# One Binder Surface, Read Substitution by Substitution

A phenylalanine on a strand of the target is the landmark of this site: two helices of the binder lean on it from several directions. Around it lie more aromatic rings and a scattering of acidic residues, so the surface is greasy in some places and negatively charged in others.

The target is a lipocalin-like domain-containing protein from Empedobacter, and the binder is a 76-residue minibinder. Every structure and every outcome described here comes out of a computer; none has been measured at the bench.

Target sequence: MKKLLLFATLSATTFFASCNNDDDSNVESHEELLIGKWQIKNSGYYLNGKEIIEEYNECDSKTSITFNKNFTYYNDFYEGGGNDPCYHSPSEGKWSLKNKQITLTENNTNDTEIENIEILTKNSLRISFGDEDGFFINYTK

Starting binder sequence: MTPAERVAEARELLRRARAIPPSTRKLLAIPMLVQIYQRIIDEDEDAEGEDAFTPEQRAELEQFLRDLRELAAAAR

The predicted pose of the binder on its target:
């Protein structure tokens, strides 16, 4: 009757619990946080150790990006305003996430772009586009 | 920030903007810079004395804005 040893082999359950998102969670946790619609807030750059942030005008402020559970994205992009028309130039494609880097692959063109996650919380996303002294965009959810 | 420092900043920002791969990201970052520097140039019309751009500095900033707009148009 060594059935008790086999019953104690809920080790598969323990193994999965040990491999749950909390231990290896940075990837899945960031994926879960990233899913949803992010409204553009402001953007900026670093210069000489200073962070400079600029608020978008009324036209640019309409921009949002949505990351879907099925790994598609929709970038509802607006730019212009002031004395210019408000241009609407949406794009869409597939996203993936590895080591705080979002890879976007646009449909039709297959152009691939990498965005670095600087900040990601339940309601805040900061993306950069190069080295750490580059430009960044802040979104809110 | 002094007028000379503003021009030096514009030169560096243009260098950085050209280094970013063409993309929607480039388009997003470039509109922000255009908004900042267009406002700086517009405000110079009310500036006096040492706070005003020289004609050469203003021309360089106007060229910077044209260069940014060309980069944005190419990315569309």
């Amino acid at each position: 009757m060594k059935k008790l040893l086999l019953f104690a082999t809920l080790s598969a359950t323990t193994f999965f619990a040990s491999c749950n998102n909390d231990d290896d969670s940075n990837v899945e946790s960031h994926e879960e946080l990233l899913i949803g619609k992010w409204q553009i807030k402001n953007s900026g750059y670093y210069l000489n150790g200073k962070e400079i942030i600029e608020e978008y005008n009324e036209c640019d402020s309409k921009t949002s990006i949505t990351f879907n559970k099925n790994f598609t994205y929709y970038n509802d992009f607006y730019e212009g305003g002031g004395n210019d028309p408000c241009y609407h130039s949406p794009s869409e494609g597939k996203w993936s996430l590895k080591n705080k880097q979002i890879t976007l692959t646009e449909n039709n063109t297959n152009d691939t772009e990498i965005e670095n996650i600087e900040i990601l919380t339940k309601n805040s996303l900061r993306i950069s586009f190069g080295d750490e002294d580059g430009f960044f965009i802040n979104y809110t959810k | 920030m002094t007028p000379a420092e503003r021009v030096a900043e514009a030169r560096e920002l243009l260098r950085r903007a050209r280094a970013i791969p063409p993309s929607t990201r480039k388009l997003l970052a470039i509109p922000m810079l255009v908004q900042i520097y267009q406002r700086i140039i517009d405000e110079d019309e009310d500036a006096e004395g040492e706070d005003a751009f020289t004609p050469e500095q203003r021309a360089e900033l106007e060229q910077f804005l044209r260069d940014l707009r060309e980069l944005a148009a190419a990315a569309r």

The landmark is the target's F135. In the starting design, the binder's L13, R16, A17, I20, A29 and L33 all touch it. Y45 of the target meets E9, L13, M32 and L33. Among the acids, E54 pairs with the binder's R39 and E79 with R76, while R16 sits against D133. Each mutant below changes the best design so far, and is compared with it.

## R25A

R25 is on helix 2 of the binder. Replacing it with alanine is computed to be favorable, and A25 is carried forward. The arginine only grazes the target's E113, E115 and F129, forming no salt bridge despite the two acids. A25 instead rests against F129, perhaps because a small nonpolar side chain suits an aromatic ring better than a loosely placed charge.

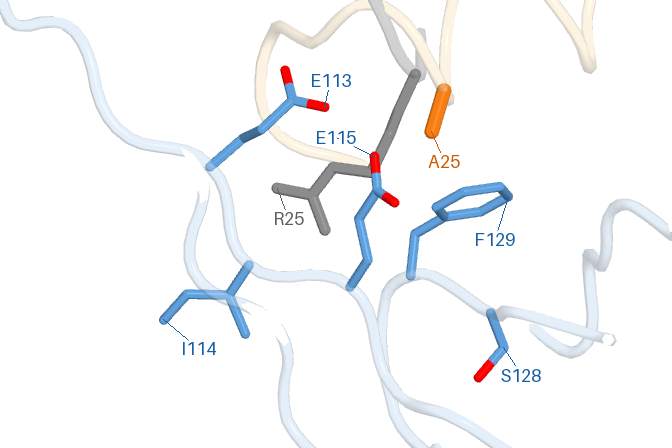
R25A, with the old side chain in gray, the new one in orange and the target's residues, including E113, E115 and F129, in blue. Only one of the repeated predictions is pictured each time, with dashes for its possible hydrogen bonds; the description keeps to bonds found in a majority of the models.

## E9D and L33F

This mutant shortens an acid on helix 1 and swaps a leucine for a larger aromatic residue on helix 2. The pair is computed to be strongly unfavorable, so E9 and L33 stay. Before the change, E9 lies against L47 of the target, and L33 against Y45 and F135. Afterwards the model settles on no dependable placement, so there are no new contacts to read. Bulk at 33 may be a problem, but the two substitutions cannot be separated.

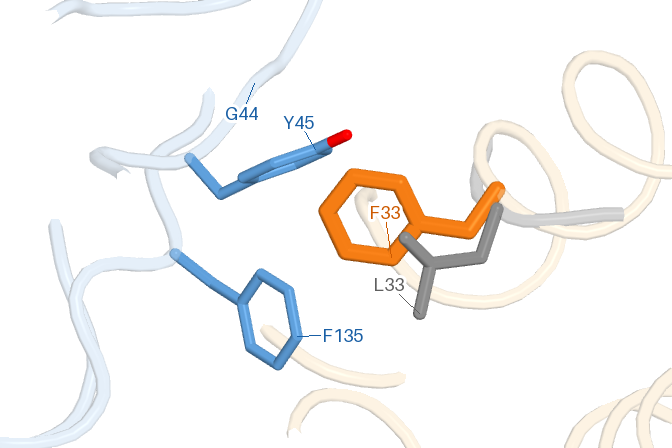
L33F, with the variant laid onto the earlier design's pose, near the target's G44, Y45 and F135.

## R16N and A25Q

Here a helix 1 arginine becomes a shorter, neutral asparagine, and the new A25 becomes glutamine. The modelled interaction gets much weaker, and both changes are dropped. R16 had hydrogen-bonded to the backbone of the target's Y46 and D133 while lying against D133 and F135; A25 had touched F129. The mutant's binding pose is too uncertain to show what replaces these contacts. Losing a positive charge beside D133 is a plausible cost, though the pairing leaves the blame open.

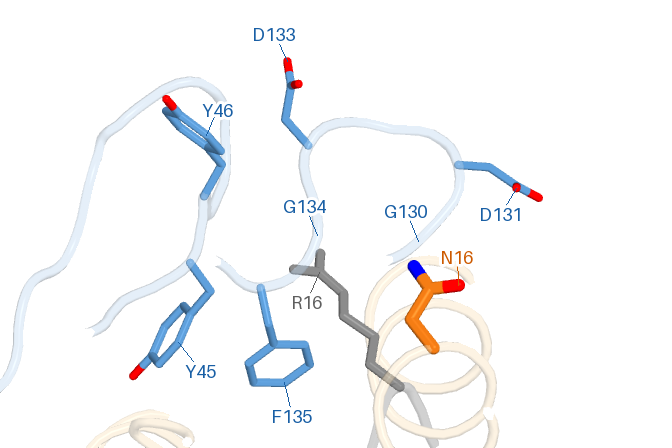
R16N, near the target's Y45, Y46, D133 and F135.

## R76Q

R76, in the binder's C-terminal tail, becomes glutamine. This substitution is computed to be unfavorable, and the arginine is kept. R76 makes a salt bridge with the target's E79; Q76, polar but uncharged, holds no lasting contact. Some contacts of L28 and Q35 disappear as well, while E9 gains packing on Y45. The lost charge pairing is the likeliest reason for the decline.

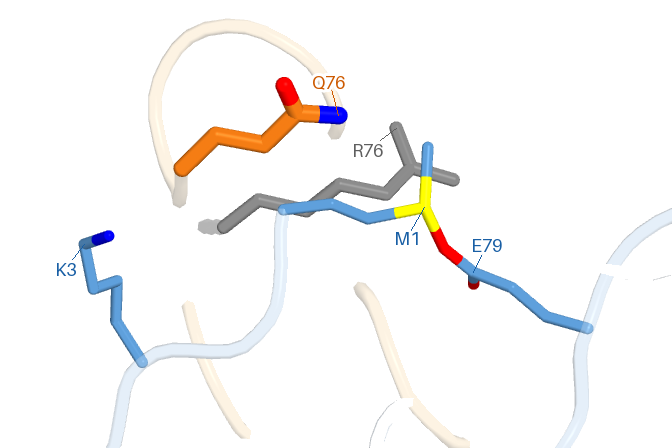
R76Q, near the target's M1, K3 and E79.

## A17Y and Q35N

On helix 1 a small alanine becomes tyrosine, and on helix 2 a glutamine loses some length. Together they make the modelled interaction much weaker, and neither is adopted. A17 had only brushed F135, whereas Y17 lies against D133. Q35 had hydrogen-bonded to E54 and to the backbone of E55 and N57; N35 merely grazes N57. The whole binder shifts, and L13, R16 and I20 all lose F135. The large tyrosine may force that movement, but the shorter side chain at 35 could also contribute.

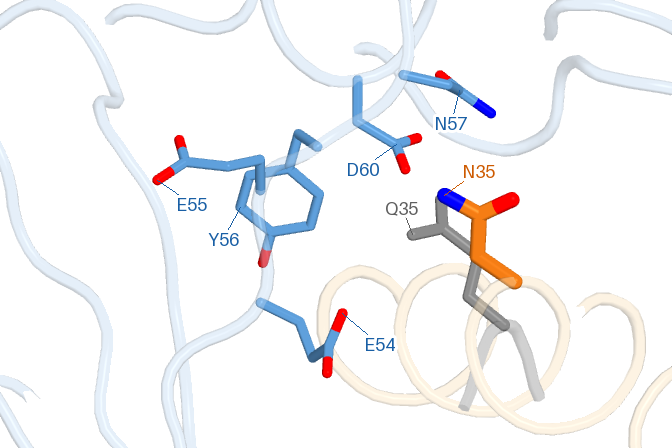
Q35N, near the target's E54, E55, Y56, N57 and D60.

## L27F

L27 of helix 2 is exchanged for phenylalanine, a change computed to be unfavorable, so leucine remains. L27 packs against the target's F77, and F27 finds no stable partner, even though E9 picks up packing on Y45. Both side chains are nonpolar, so greasiness alone cannot explain the result; the larger ring may simply fit less well.

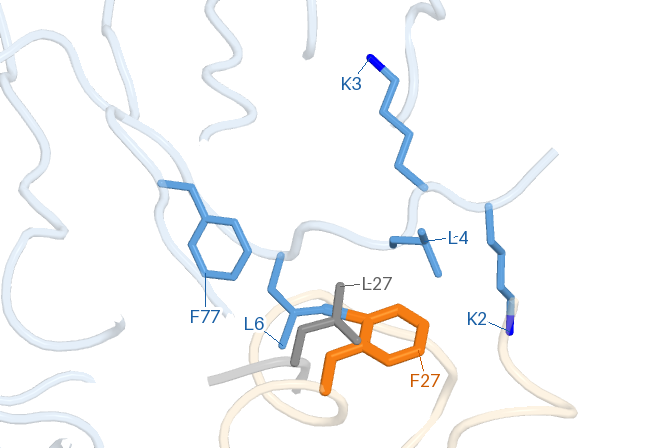
L27F, near the target's K2, K3, L4, L6 and F77.

## R16K

Lysine keeps the positive charge of R16, which makes this a sharper test of the position. It is nonetheless computed to be strongly unfavorable, and R16 stays. K16 still hydrogen-bonds to the backbone of D133 and packs on F135, but it loses the hydrogen bond to the backbone of Y46 and the packing on D133. Charge alone seems insufficient here: arginine's larger hydrogen-bonding group may be what lets it serve both neighbors.

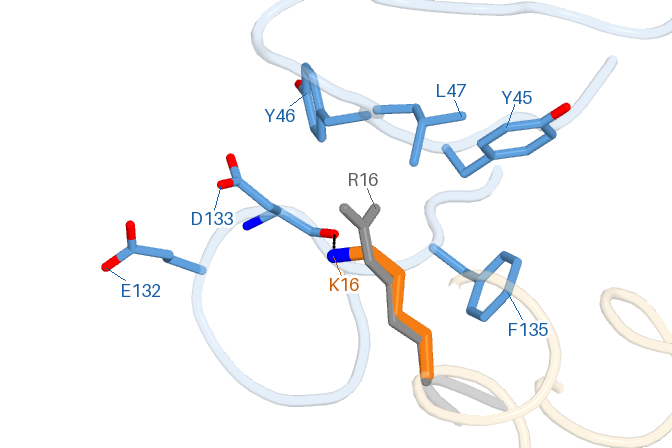
R16K, near the target's Y45, Y46, D133 and F135.

## M32T and Q35V

This mutant puts a smaller, polar residue at 32 and a nonpolar one at 35, both on helix 2. The result is computed to be unfavorable, and M32 and Q35 are retained. M32 spans S43, G44, Y45, E54 and F135 of the target; T32 gains a hydrogen bond to S43 but keeps only S43 and E54. V35 still packs on E54 yet gives up all of glutamine's hydrogen bonds. Either loss could matter, and nothing here isolates one.

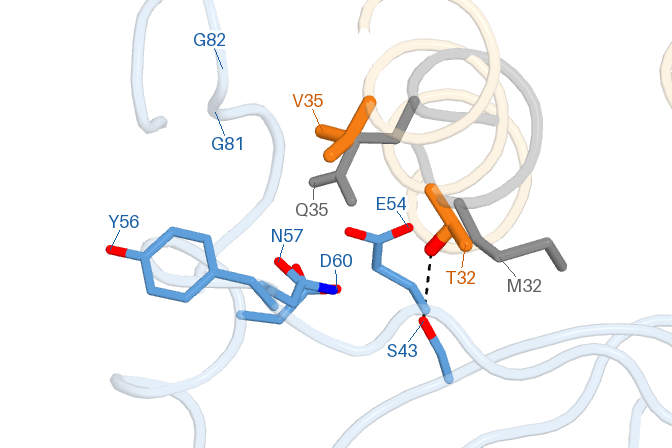
M32T and Q35V, near the target's S43, E54, Y56 and N57.

## R16H

Histidine now takes the place of R16. The modelled interaction gets much weaker, and the arginine is kept once more. Its hydrogen bonds to the backbone of Y46 and D133 have no readable successor, because the mutant has no trustworthy pose. Histidine is shorter and often uncharged, which probably makes it a poor stand-in beside D133.

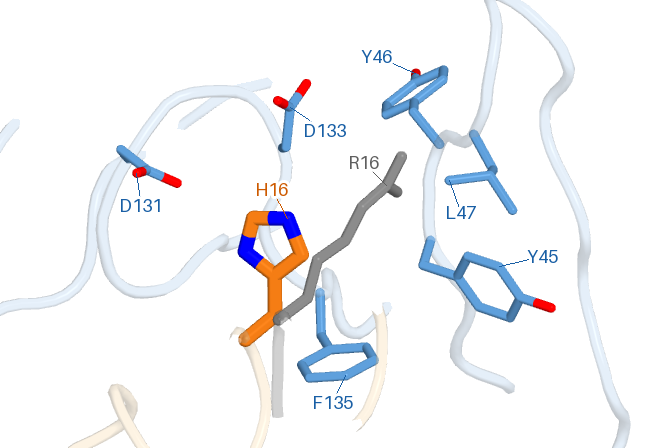
R16H, near the target's Y45, Y46, D133 and F135.

## I20P

I20 sits in the loop between helices 1 and 2, and proline replaces it. This is computed to be unfavorable, so isoleucine is retained. I20 packs on F129 and F135 of the target; P20 reaches neither. The pose shifts too: M32 leaves F135, and Q35 trades its hydrogen bond with E54 for one with N57. A likely cause is the loss of a nonpolar side chain between two aromatic rings.

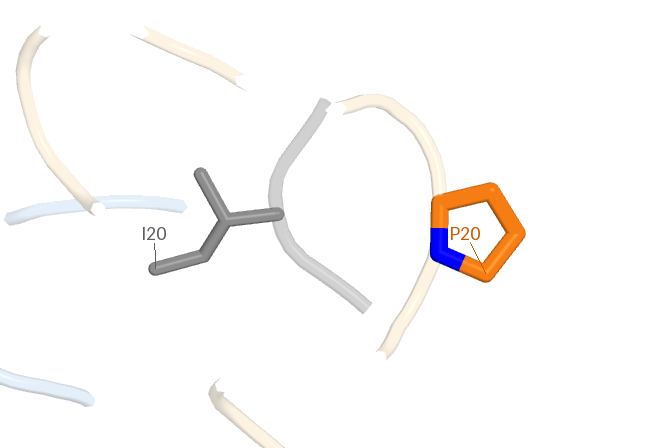
I20P, with the old binder laid onto the new pose and no target residue close enough to be drawn.

## R76L

The tail arginine is tried as leucine, similar in reach but nonpolar. The substitution is computed to be unfavorable, and R76 remains. Its salt bridge with E79 vanishes and L76 makes no steady contact in its place. Contacts of L28 and Q35 are lost as well. Near an acid, a greasy side chain offers nothing to replace the charge.

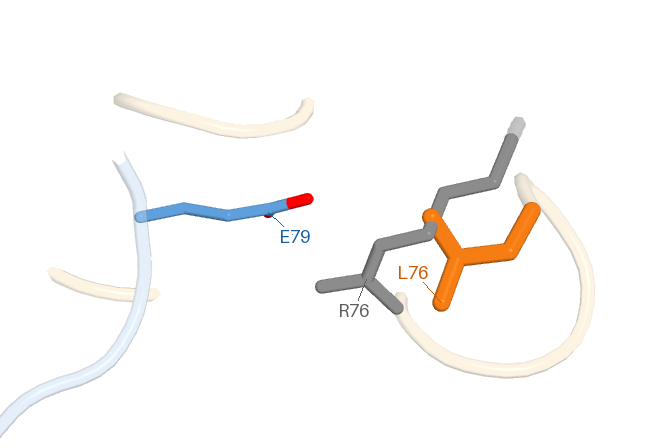
R76L, near the target's E79.

## L27D and R39H

On helix 2, a leucine becomes an acid and an arginine becomes histidine. The pair is computed to be strongly unfavorable and is discarded. D27 still touches F77 but brings a negative charge close to the target's E79. H39 loses the salt bridge that R39 makes with E54. Repulsion and a lost ion pair both fit the outcome, in unknown proportion.

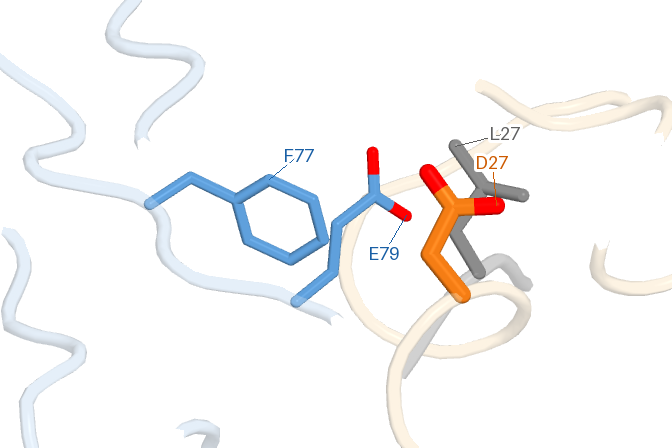
L27D, near the target's F77 and E79.

## A19R and I36R

Two arginines are introduced, one on each of the first two helices. The modelled interaction gets stronger, and both are carried forward. A19 had touched nothing, while R19 forms a salt bridge with the target's E132. I36 had packed on E54; R36 makes a salt bridge with it, hydrogen-bonds to Y45 and also packs on I52. Positive charge near acids is a reasonable explanation, though the two contributions are not separated.

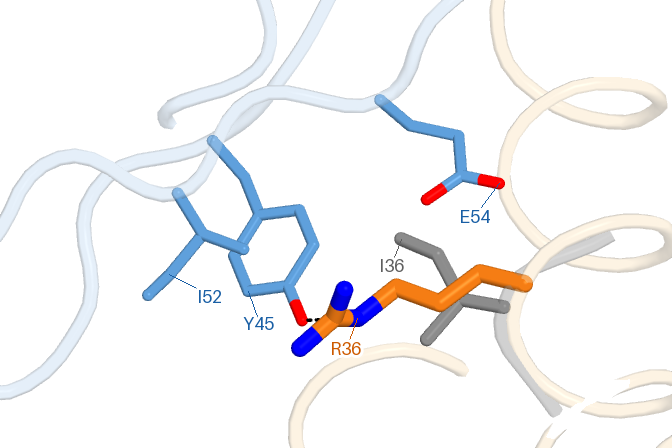
I36R, near the target's Y45, I52 and E54.

## I20R and P21G

The loop is altered at two neighboring positions, and the outcome is computed to be unfavorable; I20 and P21 stay. R20 gains a salt bridge with D133 and a hydrogen bond to the backbone of F129, but gives up I20's packing on F135. Neither P21 nor G21 touches the target. The new polar contacts evidently do not compensate, perhaps because the nonpolar contact is worth more here, or because glycine loosens the loop.

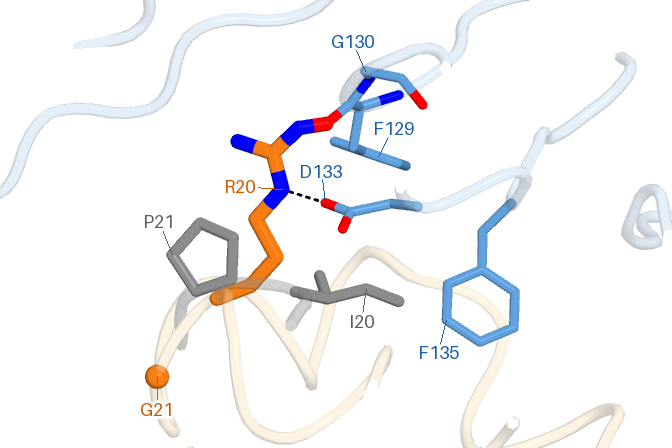
I20R and P21G, near the target's F129, G130, D133 and F135.

## R19N and A25S

This mutant removes the recent charge at 19 and adds a small hydroxyl at 25. It is computed to be essentially neutral, so the best design so far keeps R19 and A25. N19 loses the salt bridge with E132, while S25 keeps its packing on F129 and gains a hydrogen bond to E115. The two effects may offset each other, or each may be minor.

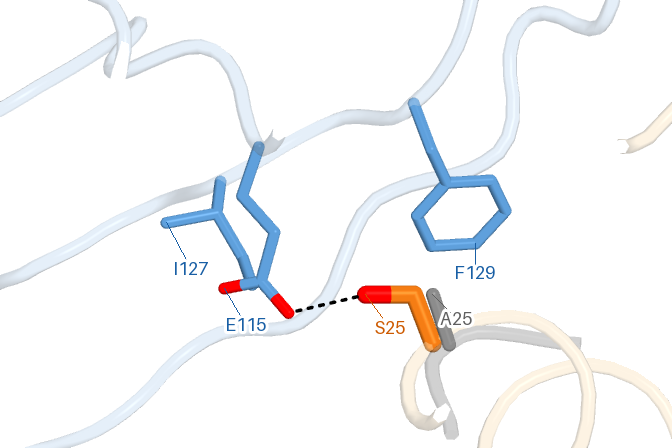
A25S, near the target's E115, I127 and F129.

## A17L and P31A

Leucine replaces alanine on helix 1, and alanine replaces proline on helix 2. The combination is computed to be favorable, and both changes are adopted. A17 only brushes F135, while L17 packs firmly on it; I20 and A29 also gain contact with F129. Position 31 stays marginal, grazing D60 before and D60, E79 and G80 after. Added nonpolar contact at 17 is the more visible gain, but P31A cannot be ruled out as a contributor.

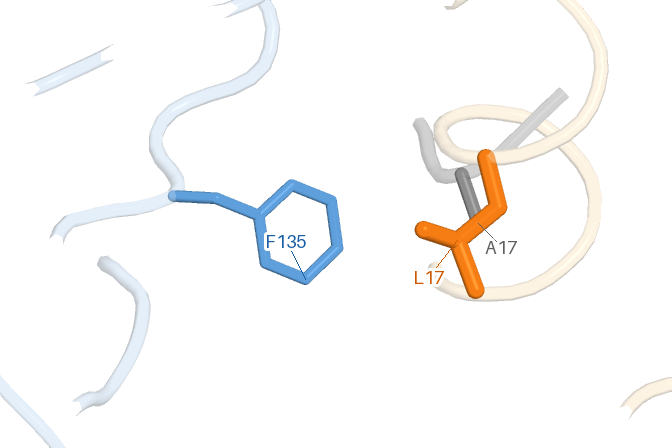
A17L, near the target's F135.

## The final design

The last mutant is the overall best, and it is predicted to be a large improvement on the starting design. It carries R25A, A19R, I36R, A17L and P31A.

Final binder sequence: MTPAERVAEARELLRRLRRIPPSTAKLLAIAMLVQRYQRIIDEDEDAEGEDAFTPEQRAELEQFLRDLRELAAAAR

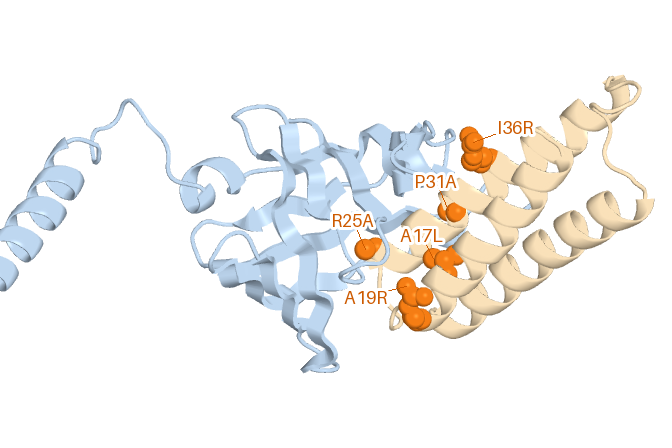
The whole final complex, with the target in pale blue, the binder in pale orange and the side chains that differ from the start as orange spheres.

## What this target wants from a binder

The predictions favor a nonpolar core around F135, Y45 and F129, supplied by L13, L17, I20, A29 and L33 of the binder. Size needs care: leucine at 17 appears in a favorable pair and tyrosine in a very unfavorable one. At 20, isoleucine outranks proline, and also arginine when that comes with P21G. At 25, small side chains do best, with alanine ahead of arginine and serine seeming tolerable.

Arginine at 16 is the clearest requirement. Lysine and histidine each fail badly alone in the predictions, and asparagine fares no better in a pair. Arginine at 76 is also favored, since neither glutamine nor leucine replaces its pairing with E79. Facing E54, arginines at 36 and 39 look useful, though both were tested only alongside other changes. The value of R19 is doubtful: its salt bridge with E132 is absent from the final contacts.

At 27, leucine against F77 is preferred to phenylalanine, and an acid near E79 looks unwise. M32 and Q35 are best left alone for now, as every change there came in an unfavorable pair. Overall, the predictions favor matching arginines to the acids and modest nonpolar side chains to the rings, while avoiding excess bulk and added negative charge.